# Editing a minibinder against an excinuclease ATPase subunit

Our starting design was a 91-residue helical minibinder, set against an excinuclease ATPase subunit through three helices and a loop. The structures and binding outcomes that follow were all predicted by computer, not measured.

Starting binder: SAELLARRRKMHRAFRRYFEREGLDFDAFVRSLDGDDDDGDGEEARRRRRLLALMAAFVDEVAGEIPQSSEDELARRFAAFRREQEARDAQ

Target: MNTARWLTSALLIIGSMAMMSSQAVARDTPYFMPIQEVLDSTDGKAGLDTSIRLVFSPTSTAQPVEEHGPVVTNRKTNALNKTDEEACRWVMLSALIALQDRAKEEGGNAVINIRSFYDQKEFESDTEYECHAGALMAGVSLRGDVVTLP

In silico complex, binder last:
Amino acid sequence: MNTARWLTSALLIIGSMAMMSSQAVARDTPYFMPIQEVLDSTDGKAGLDTSIRLVFSPTSTAQPVEEHGPVVTNRKTNALNKTDEEACRWVMLSALIALQDRAKEEGGNAVINIRSFYDQKEFESDTEYECHAGALMAGVSLRGDVVTLP
Amino acid sequence: SAELLARRRKMHRAFRRYFEREGLDFDAFVRSLDGDDDDGDGEEARRRRRLLALMAAFVDEVAGEIPQSSEDELARRFAAFRREQEARDAQ
Repeated sequence: MNTARWLTSALLIIGSMAMMSSQAVARDTPYFMPIQEVLDSTDGKAGLDTSIRLVFSPTSTAQPVEEHGPVVTNRKTNALNKTDEEACRWVMLSALIALQDRAKEEGGNAVINIRSFYDQKEFESDTEYECHAGALMAGVSLRGDVVTLP
Repeated sequence: SAELLARRRKMHRAFRRYFEREGLDFDAFVRSLDGDDDDGDGEEARRRRRLLALMAAFVDEVAGEIPQSSEDELARRFAAFRREQEARDAQ
């Protein structure tokens, strides 16, 4: 009766199960919320630069006179003192400001074709944005094209 | 809701107490949660992401008990929870 072989086999099985559990813990709650609510908010009006246009796909624009390249921004905010919706509004504003800052850095006047890019998956809407909130944080990912519009 | 915000604020204070006991800078940690999503691969960034994950899992585990628990009790329970989870990770 060789207990060492039995114990070795049991350890390998237990080890495999332990590895699975640690990677399955990431939780998020998707929210699809009105873009206009952020743009019209007091913080949005104060924080956004009206000289840099933000155009969400699929809304079309005039043909750009210059294309400066793609942009992706991934933003997060803590939700320790906020509801999920408050955290989502705050982090969406942060993402929009980041897009505008990138446009200014590149000499553009707009970011067009904006869409959600959470976990590298596209979501197109010109009325709603995608936010993911967990117990402690919310996140927004946006991609778009920095351009100069006529 | 008002109840969700109250629970979040109590957990905020409990985590602050935990950081104080550990000699860790809670305000710096909270600031690191805002802004660009941290996708670095340095050891400090990995530890920070792991700590955040443990804090989130703890909140989920104790959600129904938060109103009846003191901040000091929650901080001590988190310390024990973290030690237990880190021991499992080392196996």

The binder's helix 1 faced the target's stretch from A79 to D84. Helix 2 and the loop after it followed the target strand from N74 to N78, while helix 3 covered the target's hydrophobic A135, L136 and M137. Each round edited the best design so far, which we'll call the baseline.

1. We began with R8K and D36P. In helix 1, R8 hydrogen-bonded to the backbone of target A79 and K82 and formed a salt bridge with target D84; loop residue D36 only grazed the strand. The pair was a predicted gain and became the baseline. K8 kept arginine's contacts, while P36 rested on target R75 in a shifted pose. Proline may have steadied the loop, though neither edit was tested alone.

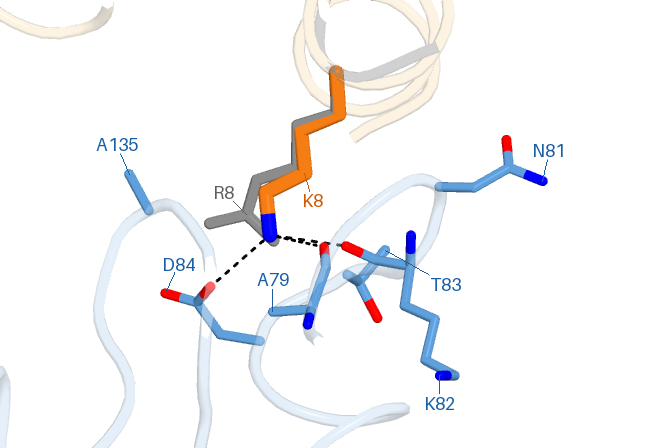
R8K near target A79, K82 and D84, with the old side chain gray, the new one orange and target residues blue. These views use one predicted model apiece and draw its polar contacts as dashes; only those that persist from model to model count as bonds in the text.

2. D34H replaced a loop aspartate that hydrogen-bonded to target T77 and N78. Predicted affinity was about the same, and the baseline stayed. Histidine held only target T77, but the pose shifted and binder L33 made a backbone bond with target N78, perhaps compensating.

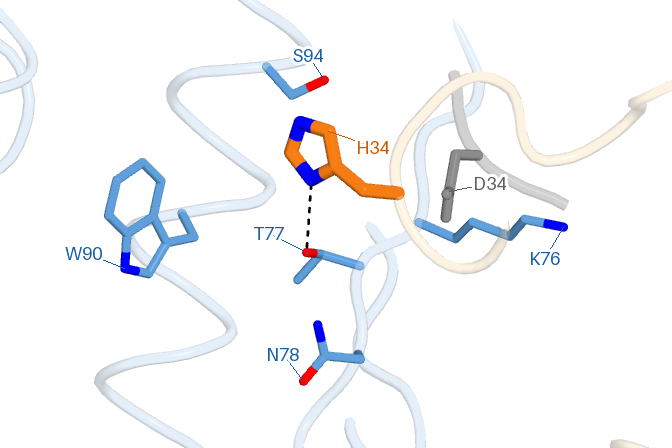
D34H beside target T77, N78 and W90.

3. Next came V30T, where helix 2 leaned on target N78, and R88N, where helix 4 brushed target M17. Together they were computed to be unfavorable. T30 scarcely reached the target, N88 made no lasting contact, and binder D34 lost a hydrogen bond to target N78. A polar threonine may have served less well than valine for packing here.

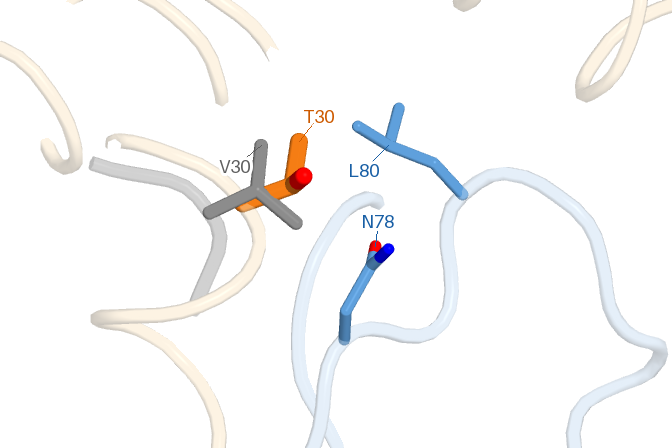
V30T near target N78 and L80.

4. L4Q changed a helix 1 leucine that had no stable contact with the target. This design was predicted to bind better and was carried forward. Q4 lay against target T83 and hydrogen-bonded to the backbone of target D84, so its amide probably supplied an anchor that leucine could not. Elsewhere, binder D60 gained a bond to the backbone of target R27.

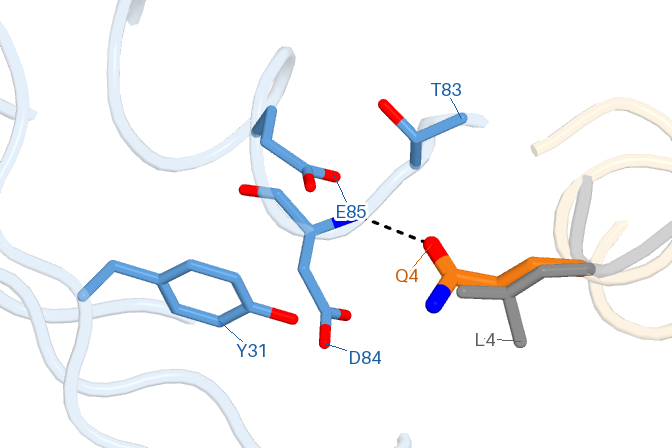
L4Q near target T83, D84 and E85.

5. This round combined L33F in helix 2 with A53G in helix 3. L33 nestled against target N78 and M137, whereas A53 had no regular partner. The result was a predicted loss. F33 kept target N78 but lost M137, and G53 added nothing. The ring may have fitted poorly, or glycine may have loosened its helix.

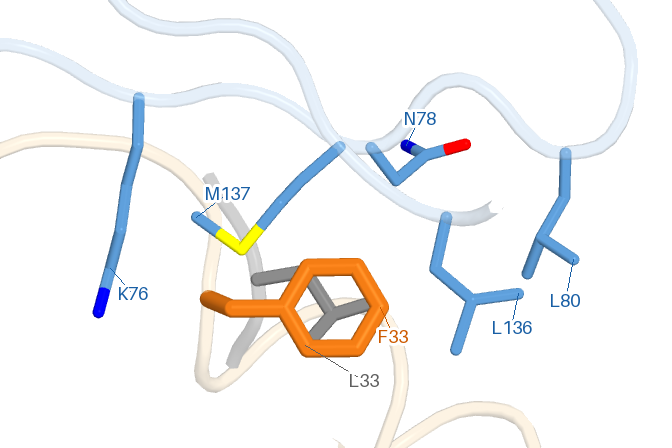
L33F among target N78, L136 and M137.

6. L33F was then paired with D37F. L33 bridged target N78 and M137; loop residue D37 lay against target N74 and K76, sharing a backbone bond with the former. Predicted affinity was far lower. F33 again lost target M137, while F37 kept the backbone bond and spread onto target R75 and G139. Removing an acid beside the target's basic R75 and K76 may have outweighed the extra packing.

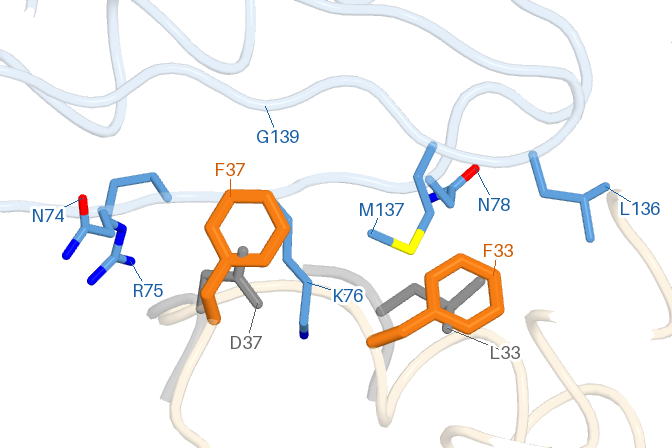
D37F and L33F near target N74, R75, K76 and N78.

7. L5E put an acid in helix 1, where leucine had rested on target K82. It was predicted to be severely damaging. E5 touched target T83 and sat close to the target's acidic D84 and E85; the pose shifted, and binder Q4 lost its hold. Charge repulsion, along with lost hydrophobic packing, was the likely cause.

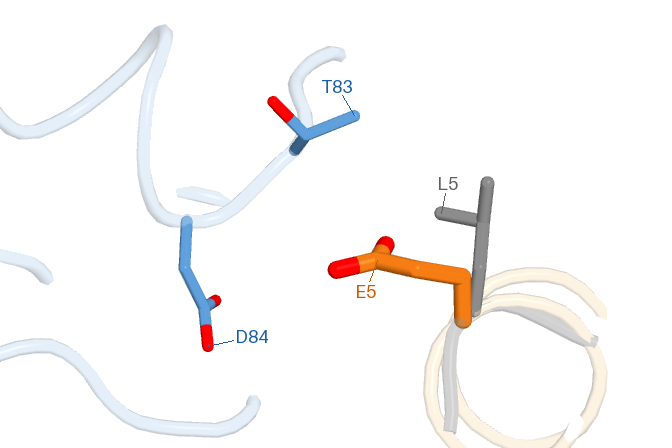
L5E beside target T83 and D84.

8. K8I replaced the helix 1 lysine that bonded to the backbone of target A79 and K82 and paired with target D84. The design was predicted to bind worse. Isoleucine packed against target N81 and T83 but could make none of those polar links. They apparently mattered more than relieving lysine's closeness to the positive target R27.

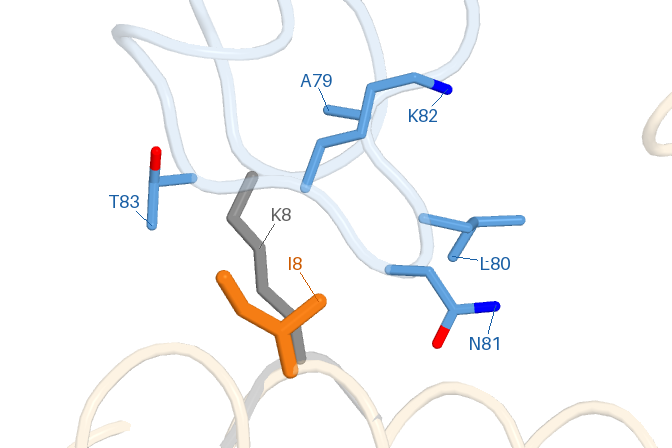
K8I near target A79, N81, K82 and T83.

9. S32E altered a helix 2 serine that only skimmed target K76. The edit was predicted to be tolerated, with no real change, so the baseline stood. Glutamate skimmed the same lysine without forming a salt bridge, which probably explained the indifference.

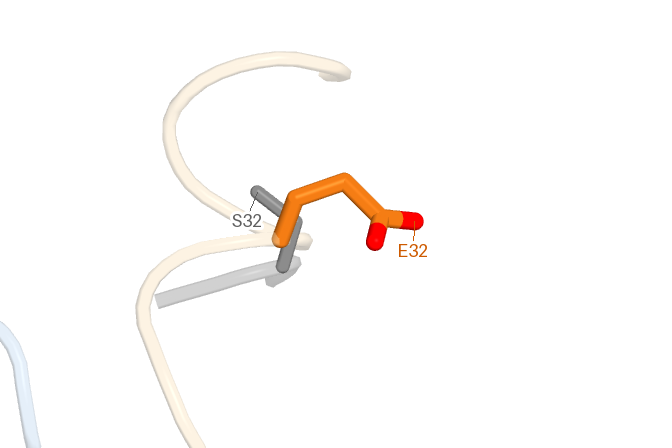
S32E, with no target residue close enough to be drawn.

10. Two tyrosines came next, L33Y and D60Y. L33 sat against target N78 and M137, and D60, in helix 3, bonded to the backbone of target R27. A large predicted loss followed. Y33 traded target M137 for K76, Y60 turned to target A135, and binder Q4 lost its contacts. Either bulky ring could have disturbed the fit.

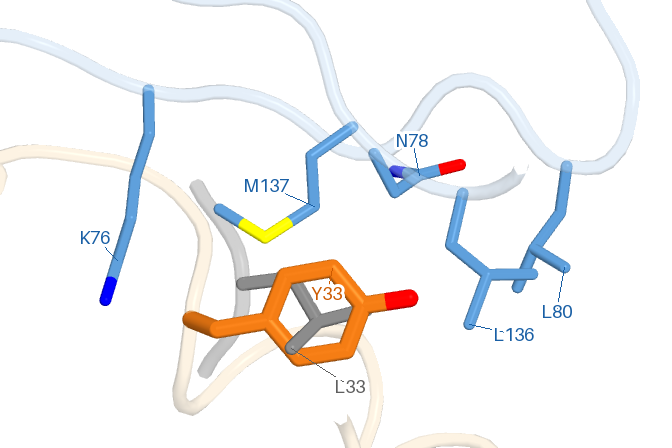
L33Y among target K76, N78 and M137.

11. P36D restored the loop's aspartate where proline lay on target R75, and A56K lengthened a helix 3 residue touching target L136. The combination was computed to be unfavorable. D36 made only glancing contact, although K56 reached target A26, L136 and M137. Losing proline's packing or bringing a charge onto a hydrophobic patch could each have been responsible.

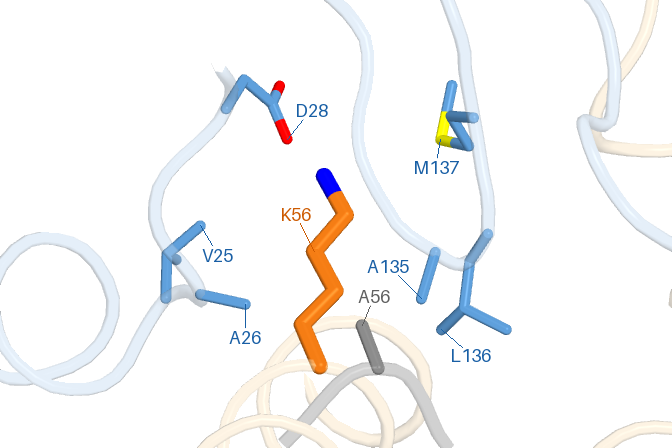
A56K near target A26, L136 and M137.

12. G35W arrived with D60V. The loop glycine shared a backbone bond with target K76, and D60 bonded to the backbone of target R27. This design was predicted to bind much worse. W35 bonded to target R75 instead, binder P36 came off that residue, and V60 merely grazed target A26. Tryptophan may have distorted the loop's pairing with the strand, though the lost D60 bond could also have counted.

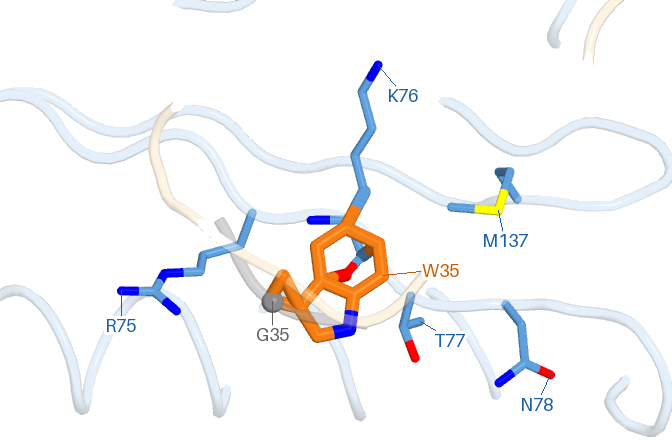
G35W beside target R75, K76 and T77.

13. F15L, at a helix 1 residue touching target L136, was combined with L33F, at the leucine spanning target N78 and M137. Predicted affinity was lower. L15 hardly reached its old partner, and F33 this time lay on target K76 and M137 but left N78. Poorer packing at either site was a plausible reason.

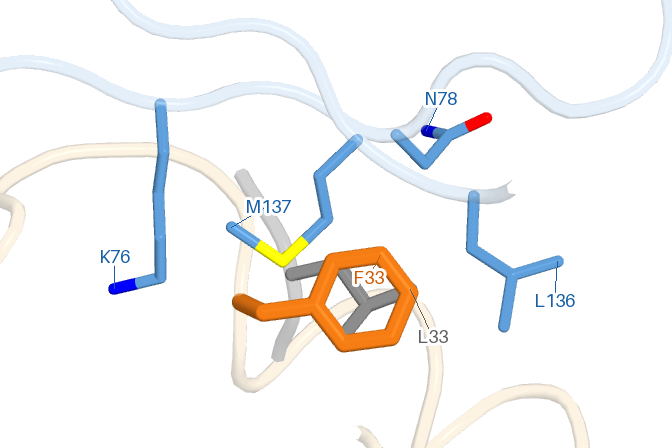
L33F near target K76, N78 and M137.

14. L33T and P36V changed the residues resting on target N78 and M137 and on target R75, respectively. They were predicted to be damaging. Both exchanged packing for hydrogen bonds, T33 with target N78 and V36 with target K76, while binder Q4 and K8 lost contacts. The new bonds seemingly could not repay those losses.

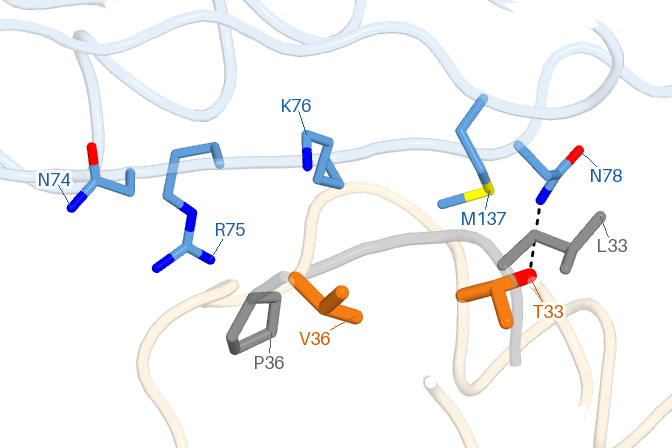
L33T and P36V near target R75, K76, N78 and M137.

15. R9L edited a helix 1 arginine that brushed target L80 and N81, and L52A trimmed a helix 3 leucine lying on target L136 and M137. The pair was predicted to be advantageous and became the baseline. L9 settled on target N81 as binder H12 left it, and A52 kept little contact. Binder F15 now met target L80, and binder F29 met target L136. The smaller alanine may have allowed repacking, but the two edits' effects could not be separated.

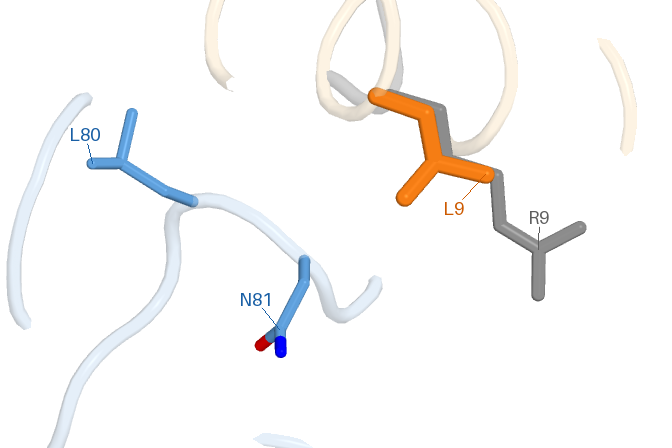
R9L beside target L80 and N81.

16. R47E reversed a charge in helix 3, at a position with no lasting target contact. Predicted binding was essentially unchanged, and the edit was not kept. E47 also stayed off the target. A salt bridge between binder D39 and target K76 disappeared, apparently at little cost.

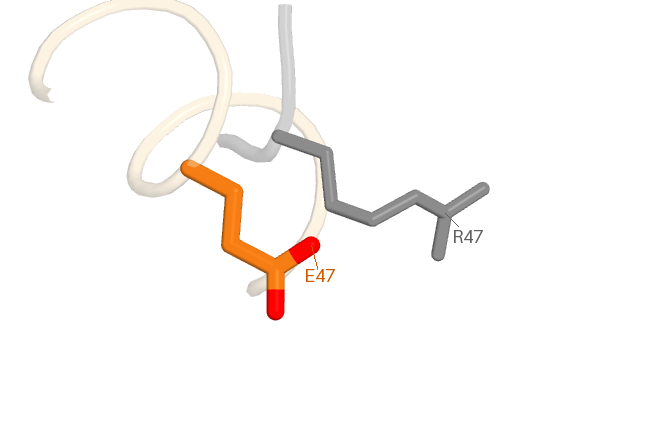
R47E, with no target residue near enough to show.

17. L54I exchanged a helix 3 leucine, which had no steady target partner, for its isomer. It was computed to be neutral, leaving the baseline in place. Isoleucine found no partner either, so the interface presumably had little stake in the change.

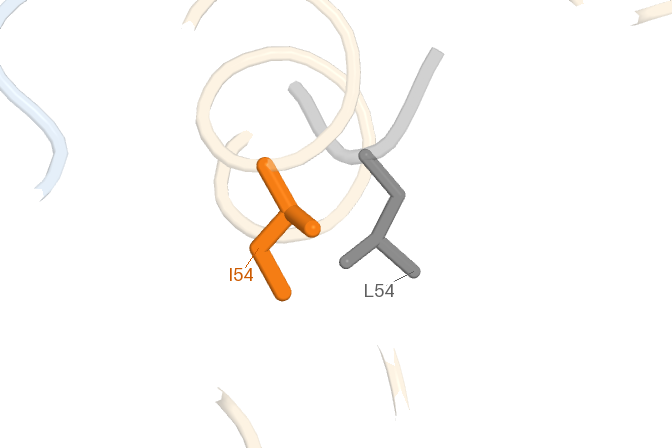
L54I, with no target residue within drawing range.

The best design was therefore the one from round 15, carrying L4Q, R8K, R9L, D36P and L52A. Its predicted affinity was far higher than the starting design's, and its interface was modelled with confidence.

Final binder: SAEQLARKLKMHRAFRRYFEREGLDFDAFVRSLDGPDDDGDGEEARRRRRLAALMAAFVDEVAGEIPQSSEDELARRFAAFRREQEARDAQ

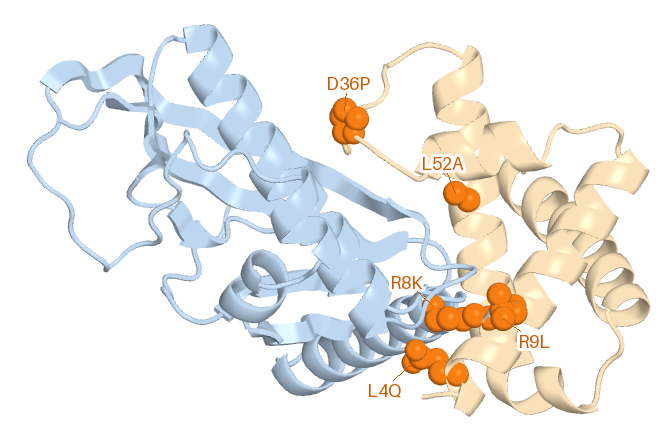
The final complex, with the target pale blue, the binder pale orange and side chains that differ from the start as orange spheres.

So what did this target want from a binder? In helix 1, the predictions favored glutamine at position 4 to reach the backbone of target D84, and a positive side chain at 8 to pair with that acid and bond to nearby backbone. Leucine suited position 5 and, alongside alanine at 52, position 9.

Along the target strand, they favored a loop that paired through its backbone, with glycine at 35, proline at 36 and aspartate at 37. At binder position 33, only leucine packed against both target N78 and M137, although its replacements always came with another edit. Hydrophobic binder residues F15, F29, M55 and V59 covered target L80, L136 and A135, while binder D60 held the backbone of target R27.

The predictions argued most directly against an acid at binder position 5 and against giving up the polar links at 8. With less certainty, since the edits came in pairs, they also discouraged aromatic rings at 33, 35 and 37, lysine at 56, and replacing the aspartate at 60.